# Reading a predicted antibody interface on a MarR-family regulator, one mutation at a time

The starting design is an antibody Fv, and its target is a bacterial transcriptional regulator of the MarR/EmrR family, a group of DNA-binding proteins. The sequence used may be only one domain of it.

Target sequence: MTGAAFDEVIHAPNRLQICSMLAAVDSMEFSVVREALGVSDSVLSKHVKVLQEAQYASVTKVRRRAWLALTPTGRKALAGHIGELRRIVKQAEADR

Starting design, VH then VL: VH: EVQLQQSGAELVRPGALVKLSCKASGFTGALDYIHWVKQRPEQGLELIGWILMLFGFPIYDPKFQDKASITADTSSNTAYLQLSSLTSEDTAVYYCARSDGLALRYWGQGTTLTVSS VL: DIKMTQSPSSMSASLGESVTITCKASRDIGKYLSWYQQKPWKSPKTLIYYADKLADGVPSRFSGSGSGQDYSLTISSLESDDTATYYCLQTKQFPITFGSGTKLELK

Modelled complex:
Amino acid sequence: MTGAAFDEVIHAPNRLQICSMLAAVDSMEFSVVREALGVSDSVLSKHVKVLQEAQYASVTKVRRRAWLALTPTGRKALAGHIGELRRIVKQAEADR
Amino acid sequence: EVQLQQSGAELVRPGALVKLSCKASGFTGALDYIHWVKQRPEQGLELIGWILMLFGFPIYDPKFQDKASITADTSSNTAYLQLSSLTSEDTAVYYCARSDGLALRYWGQGTTLTVSS
Amino acid sequence: DIKMTQSPSSMSASLGESVTITCKASRDIGKYLSWYQQKPWKSPKTLIYYADKLADGVPSRFSGSGSGQDYSLTISSLESDDTATYYCLQTKQFPITFGSGTKLELK
Repeated sequence: MTGAAFDEVIHAPNRLQICSMLAAVDSMEFSVVREALGVSDSVLSKHVKVLQEAQYASVTKVRRRAWLALTPTGRKALAGHIGELRRIVKQAEADR
Repeated sequence: EVQLQQSGAELVRPGALVKLSCKASGFTGALDYIHWVKQRPEQGLELIGWILMLFGFPIYDPKFQDKASITADTSSNTAYLQLSSLTSEDTAVYYCARSDGLALRYWGQGTTLTVSS
Repeated sequence: DIKMTQSPSSMSASLGESVTITCKASRDIGKYLSWYQQKPWKSPKTLIYYADKLADGVPSRFSGSGSGQDYSLTISSLESDDTATYYCLQTKQFPITFGSGTKLELK
């Protein structure tokens, strides 16, 4: 069985959503992510900072607009985390 | 084998609402994103939006924000595209596709929607 | 939004020939580009991802190249089955955007 790792940095509700949105593209504008989450600039900035400190996300500024992306490390960590969540869900369903 | 099975063709009147489905089978990785793509005759391909199946987090192209609603049912591994306030501009083939972040790797067979007055 | 300019819009070619289709992005897309084949009445099929990587089950006579803003799909040793419309797609930035397509006919 390939090991999957539960990741507490990613698992926070807002950070899980952020990572999930970013994984489908190389980058996404900060304002698009903010609107999709329904949070303030400051709330999104705090979560992005946590992801940056974990080396999972990067921010690039172009013409006064901020663009968010997952790093290769972040993409791997997200995939592992989602794999572990799927395992847990399957276990819970089988126990019913 | 990854497969995406879409619901059948729809013929509807203007102003109506329609809900199209896309059942996914055969996981190919940890992330399972379903994209919805519109193709009008002679107009090429347009992204509508996507959803992460496990958590039901939809993202929309702004052009479709007020037209489309994307949802998912994780128990049946099915994504849905609901289109509202239909007009002749909505007549198209609608595809679902599975993405790995680099490409739309697997495509459904398409659902033809005809909006006719 | 990143604009994808695809050319030519249509072309004809003979069996056994080699053809090249191009896509130009309005910004550097860092090889986040994929190519699709759509035969009449069929859904698209993935040919190339990450600019130059061949998708599973795709013949090696298809190849992709490019970087930055300029990308190409080359189809060598054309077969009649290659009659289709070809699309590029950028996945560098949201929203992801398609090229307008190139219709290829074998004569």

Structures and binding changes here all came from a structure prediction model's own confidence in the interface; nothing was measured in a lab. Numbering runs sequentially along each chain. Binder residues are tagged HC or LC; untagged residues belong to the target.

In the starting model, the heavy chain covered a mostly greasy helical surface. HC L31 and HC L54 met I82, HC F55 met L16, I82 and L85, and HC W50 sat on A24, V25 and M28. HC Y33 added a side-chain hydrogen bond to the backbone of S20. The light chain held the loop from V25 to M28: LC K92 formed a salt bridge with D26, and LC F94 packed against M28 and V32.

## CDR-L3 near M28 and V32

The first candidate carried LC F94L. The original phenylalanine packed on M28 and V32, while its backbone paired with that of S27. What LC F94L did, basically, was reduce predicted binding, and by a large margin, so the working design stayed as it was. The model could not settle on a trustworthy placement, which leaves no new contacts to read. Losing the aromatic ring is a likely part of the problem.

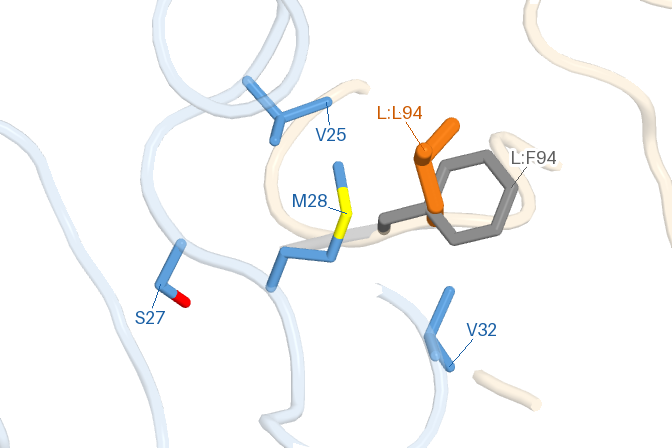
LC F94L, with the old side chain in gray, the new one in orange and target residues V25, S27, M28 and V32 in blue. Throughout, dashed lines are the polar contacts of just the one model drawn; only those that persist from model to model count as bonds in the text.

## CDR-H1 near L78, I82 and R86

Next came HC L31F, at a leucine that packed on L78 and I82. Per the model, HC L31F probably did not alter affinity for the target, and the working design was kept. The phenylalanine still packed on L78 but traded I82 for A23. One greasy contact replacing another may be why little changed.

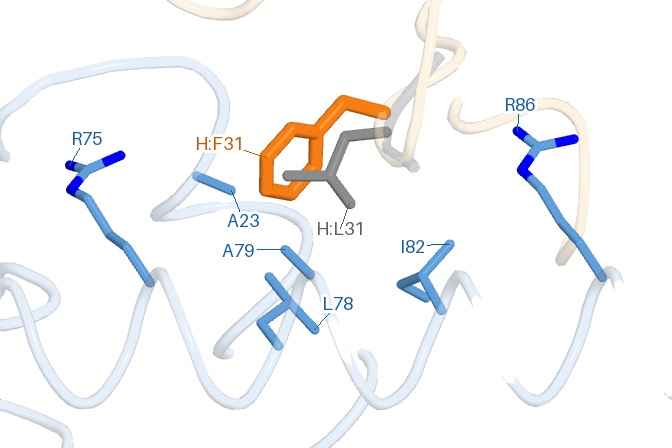
HC L31F beside target residues A23, R75, L78, A79, I82 and R86.

The following candidate joined two mutations, HC F27D and HC L31D. HC F27 had no steady contact, while HC L31 packed on L78 and I82. Tagged HC F27D plus HC L31D, the binder was predicted to bind the target about as before, and it was not carried forward. HC D27 still touched nothing steadily, and HC D31 made only a slight contact with R86. HC Y33 also lost its hydrogen bond to S20 and its packing on A24. Attraction between HC D31 and the positively charged R86 may have offset some of that, but the contacts don't really explain the tie.

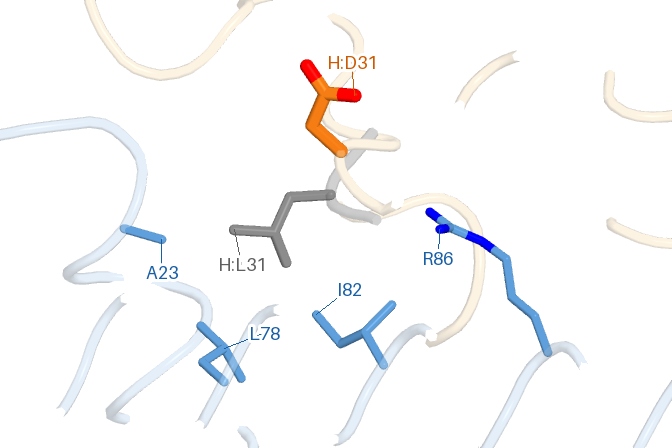
HC L31D beside target residues A23, L78, I82 and R86.

HC F27P changed the same non-contacting phenylalanine by itself. Tried it; binding to the target held steady, per model, and the working design stayed put. HC P27 made no steady contact either, so a neutral result is unsurprising.

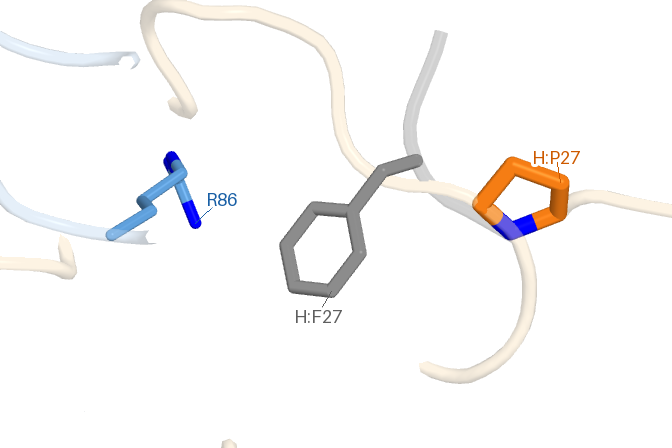
HC F27P, with target residue R86.

Another pair followed: HC D32Y and HC G101F. HC D32 lay lightly against R86, and HC G101, in CDR-H3, just grazed A23 and A24. With the working design as the baseline, the pair lowered predicted affinity for the target and was dropped. HC F101 gained packing on A24 and R75, and HC L54 picked up R86, but HC Y32 had no steady contact and HC A30 lost its backbone hydrogen bond to R86. Removing an acid near a basic residue is a plausible cost, though the pair can't show which mutation was responsible.

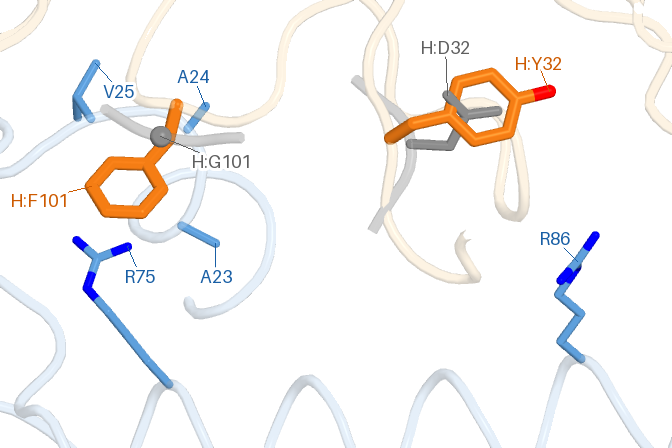
HC G101F and HC D32Y, with target residues A23, A24, V25, R75 and R86.

## CDR-L3 beside D26

LC T91R replaced a threonine whose only listed contact was a backbone-to-backbone hydrogen bond with D26. What LC T91R did, basically, was boost predicted binding, so it became the working design. The arginine kept that bond, and its side chain added a hydrogen bond to the backbone of A24. LC K92 lost its backbone pairing with D26. The likely benefit is the long, polar arginine side chain reaching a partner that threonine didn't.

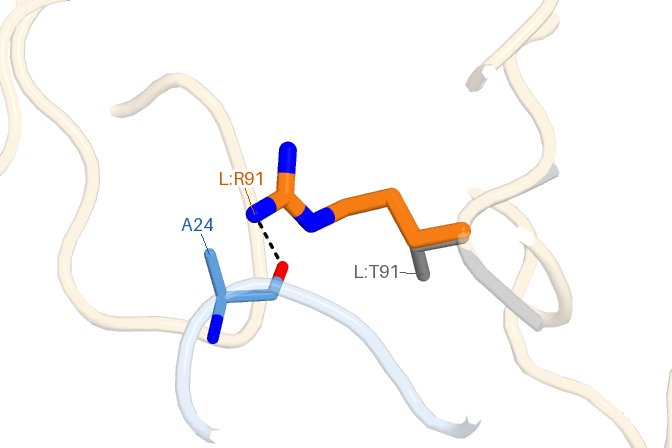
LC T91R reaching toward target residue A24.

## CDR-H2 and CDR-H1 along the helix

HC L54F was next, at a CDR-H2 leucine that packed on I82. Per the model, HC L54F probably boosted affinity for the target, and it was carried forward. The phenylalanine kept I82 and added L85, R86 and V89. HC L31 gained A79, while LC F94 lost a contact with V25. The larger aromatic side chain probably helped by covering more of the helix.

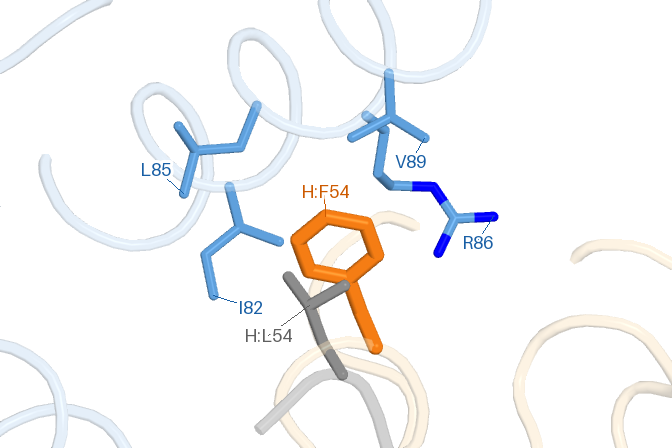
HC L54F against target residues I82, L85, R86 and V89.

HC A30L then enlarged a small CDR-H1 residue that packed on A79 and I82. Tagged HC A30L, the binder was predicted to bind the target less readily, so the working design stood. HC L30 packed on L85 instead. HC L31 gained I82 but lost A79, HC Y33 lost A23, and HC F54 lost L85. The extra bulk probably disturbed neighboring contacts.

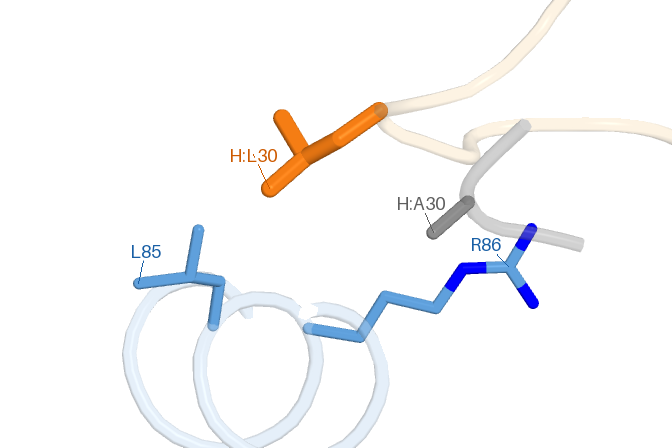
HC A30L with the old binder laid onto the new pose, showing target residues L85 and R86.

## CDR-L3 and CDR-H1 revisited

LC F94S returned to the phenylalanine paired with S27 and packed on M28 and V32. Tried it; binding to the target dropped sharply, per model, and the mutation was discarded. LC S94 kept M28 but lost V32 and the backbone pairing with S27. Across the interface, HC W50 swapped V25 for M21. Like leucine at this position, serine lacks the aromatic ring, and it is smaller and more polar too.

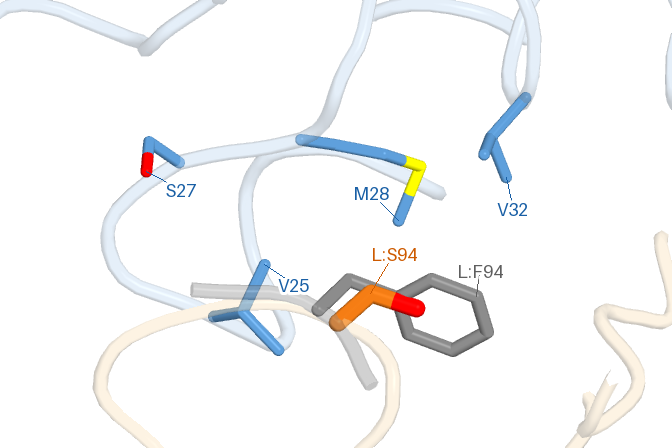
LC F94S beside target residues V25, S27, M28 and V32.

HC L31P altered the leucine that, in the working design, packed on L78 and A79. With that design as the baseline, HC L31P lowered predicted affinity for the target and was not kept. HC P31 made no steady contact, and neighboring HC A30 lost both A79 and I82; LC F94 regained V25. Proline's rigid ring may have disturbed this stretch of CDR-H1.

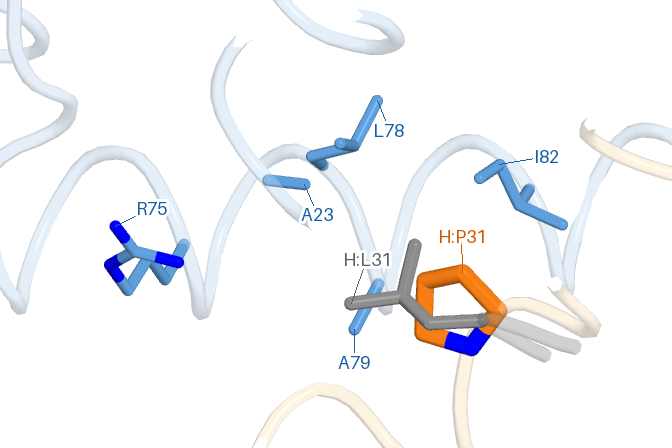
HC L31P beside target residues A23, R75, L78, A79 and I82.

One more candidate combined HC L31I with HC F57I. HC L31 packed on L78 and A79, and HC F57, in CDR-H2, on Q17 and M21. What the pair did, basically, was reduce predicted binding, leaving the working design in place. HC I31 held L78 but lost A79, while HC I57 kept both of its contacts. HC F54 lost R86, and LC K92 gained a backbone pairing with D26 but lost a backbone hydrogen bond to S27. Isoleucine is smaller than phenylalanine, so HC F57I may have cost some packing, but the two effects can't be separated.

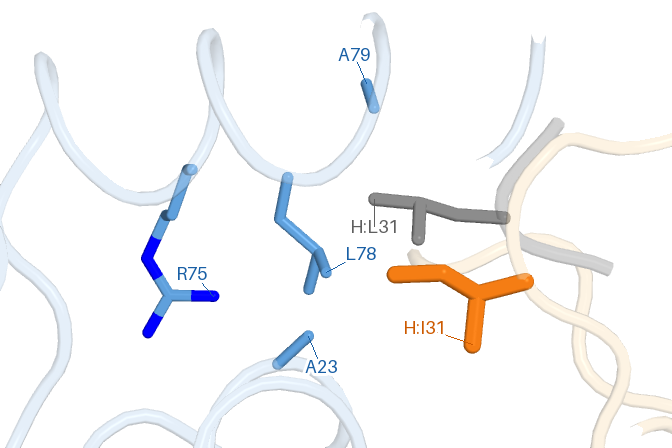
HC L31I beside target residues A23, R75, L78 and A79.

## CDR-H2 near L16 and I82, with HC D32 alongside

HC F27I and HC F55L arrived together. HC F27 grazed R86, and HC F55 packed on L16. Per the model, the pair probably boosted affinity for the target, and both mutations went into the working design. HC I27 had no steady contact, while HC L55 packed on L16 and I82. The smaller leucine may fit this greasy patch better, but nothing here isolates it from HC F27I.

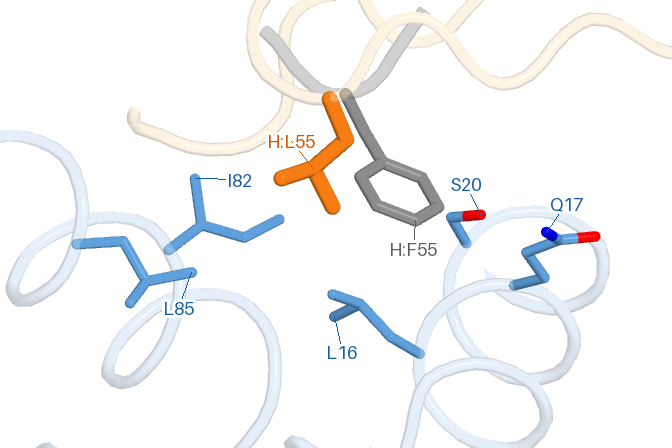
HC F55L beside target residues L16, Q17, S20, I82 and L85.

HC D32Y now appeared alone, replacing the aspartate that rested lightly against R86. Tagged HC D32Y, the binder was predicted to bind the target far less readily, and the mutation was rejected. The tyrosine still grazed R86, but HC A30 lost A79. Losing a negative charge near a positive one is the likeliest reason.

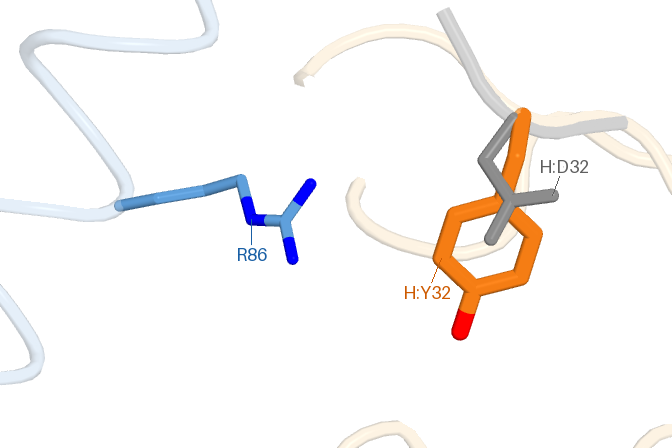
HC D32Y beside target residue R86.

HC L52F changed a CDR-H2 leucine that packed on S20. Tried it; binding to the target rose, per model, and this became the working design. HC F52 kept S20 and added I82, although HC W50 lost M28 and HC L55 lost I82. The broader aromatic surface probably outweighed those losses.

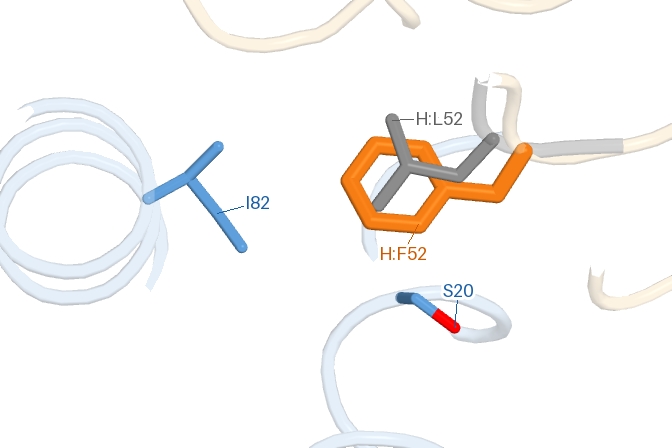
HC L52F beside target residues S20 and I82.

HC D32Y was then repeated on this updated background, where HC D32 again made slight contact with R86. With the working design as the baseline, it lowered predicted affinity for the target and was left out. HC Y32 still only grazed R86. HC W50 regained M28, but HC G29 lost a backbone hydrogen bond to R86 and HC Y33 lost A23. The missing negative charge remains a reasonable explanation.

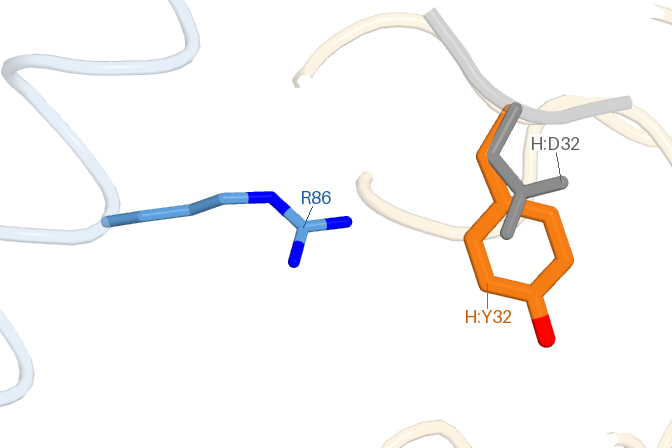
HC D32Y on the updated background, with target residue R86.

## HC W50 and HC L31

HC W50L came with HC G101S. The tryptophan packed on A24 and V25, and the glycine grazed A23, A24, V25 and R75. What the pair did, basically, was reduce predicted binding, so neither mutation was kept. HC L50 only brushed A24, and HC S101 had no steady contact. LC F94 gained V25, but HC G29 lost its backbone hydrogen bond to R86. Replacing tryptophan with a much smaller side chain probably hurt, though HC G101S may have contributed.

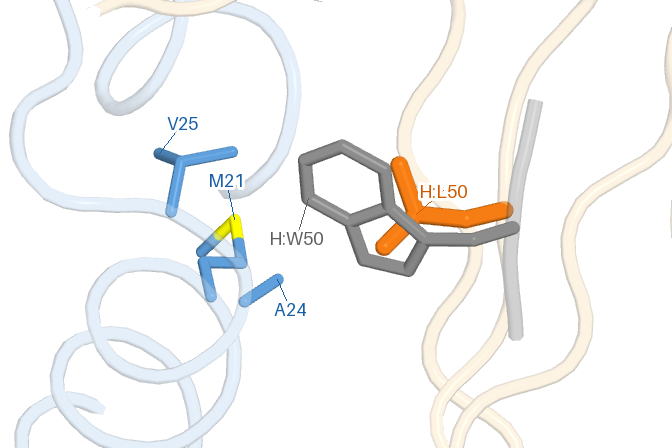
HC W50L beside target residues M21, A24 and V25.

The last candidate was HC L31Y, at the leucine packed on L78 and A79. Per the model, HC L31Y probably lowered affinity for the target, and the working design held. The tyrosine kept both contacts, added A23, and made a side-chain hydrogen bond to the backbone of R75. HC W50 gained M28 and HC L55 gained I82, while HC Y33 lost packing on S20 and HC F57 lost M21. On paper that is more contact, not less, so the contacts don't explain the drop.

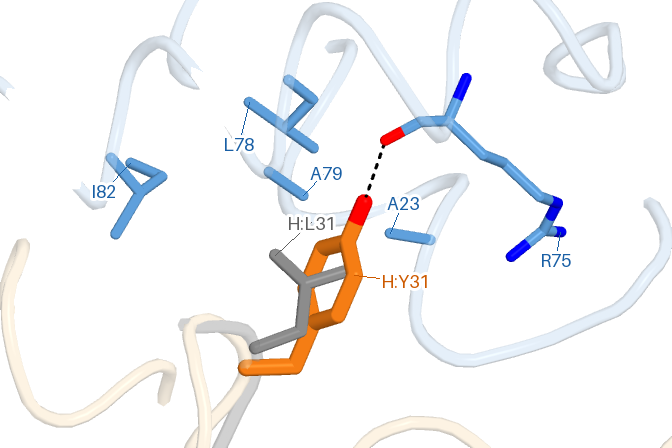
HC L31Y beside target residues A23, R75, L78, A79 and I82.

## The finished design

The overall best was the working design carrying LC T91R and HC L54F, F27I, F55L and L52F. It was predicted to bind far better than the starting design, with a confidently modelled interface.

Final design, VH then VL: VH: EVQLQQSGAELVRPGALVKLSCKASGITGALDYIHWVKQRPEQGLELIGWIFMFLGFPIYDPKFQDKASITADTSSNTAYLQLSSLTSEDTAVYYCARSDGLALRYWGQGTTLTVSS VL: DIKMTQSPSSMSASLGESVTITCKASRDIGKYLSWYQQKPWKSPKTLIYYADKLADGVPSRFSGSGSGQDYSLTISSLESDDTATYYCLQRKQFPITFGSGTKLELK

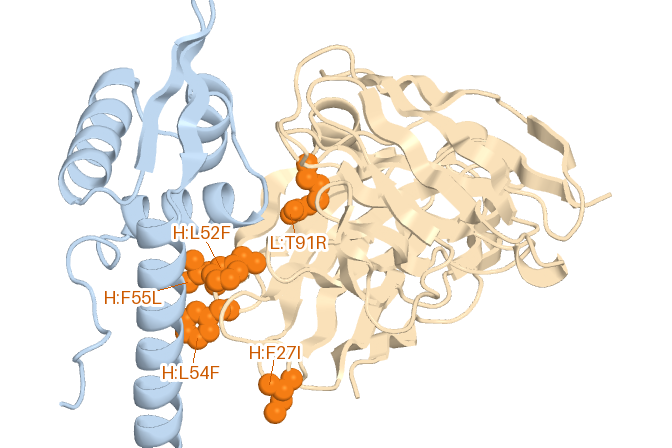
The whole final complex, with the target in pale blue, the binder in pale orange and the side chains that differ from the start as orange spheres.

## What this target wants from a binder

The predictions favor a broad, greasy heavy-chain surface over the helices, with aromatics at HC 52 and HC 54 reaching I82 and its neighbors. Leucine at HC 55 looks suitable against L16, though it was tested only alongside HC F27I. HC 27 itself seems tolerant: proline there was neutral. Tryptophan at HC 50 is worth keeping, with some doubt because its only replacement was paired with HC G101S.

In CDR-H1, keep HC A30 small and HC D32 acidic near R86. Every candidate with tyrosine at HC 32 was predicted to be worse, twice with no other mutation involved. At HC 31, leucine was never beaten: phenylalanine tied, as did aspartate in a pair, while proline, tyrosine and the isoleucine pair fell behind.

On the light chain, the predictions favor an aromatic at LC 94 against M28 and V32, since leucine and serine both cost a great deal. They also favor arginine at LC 91, where its side chain can reach the backbone of A24. LC K92, never varied, kept its salt bridge with D26 in the final model and is sensible to preserve.

The main things to avoid are shrinking LC F94, adding bulk at HC A30 and removing the negative charge at HC D32. Counting contacts alone is also risky, as HC L31Y showed.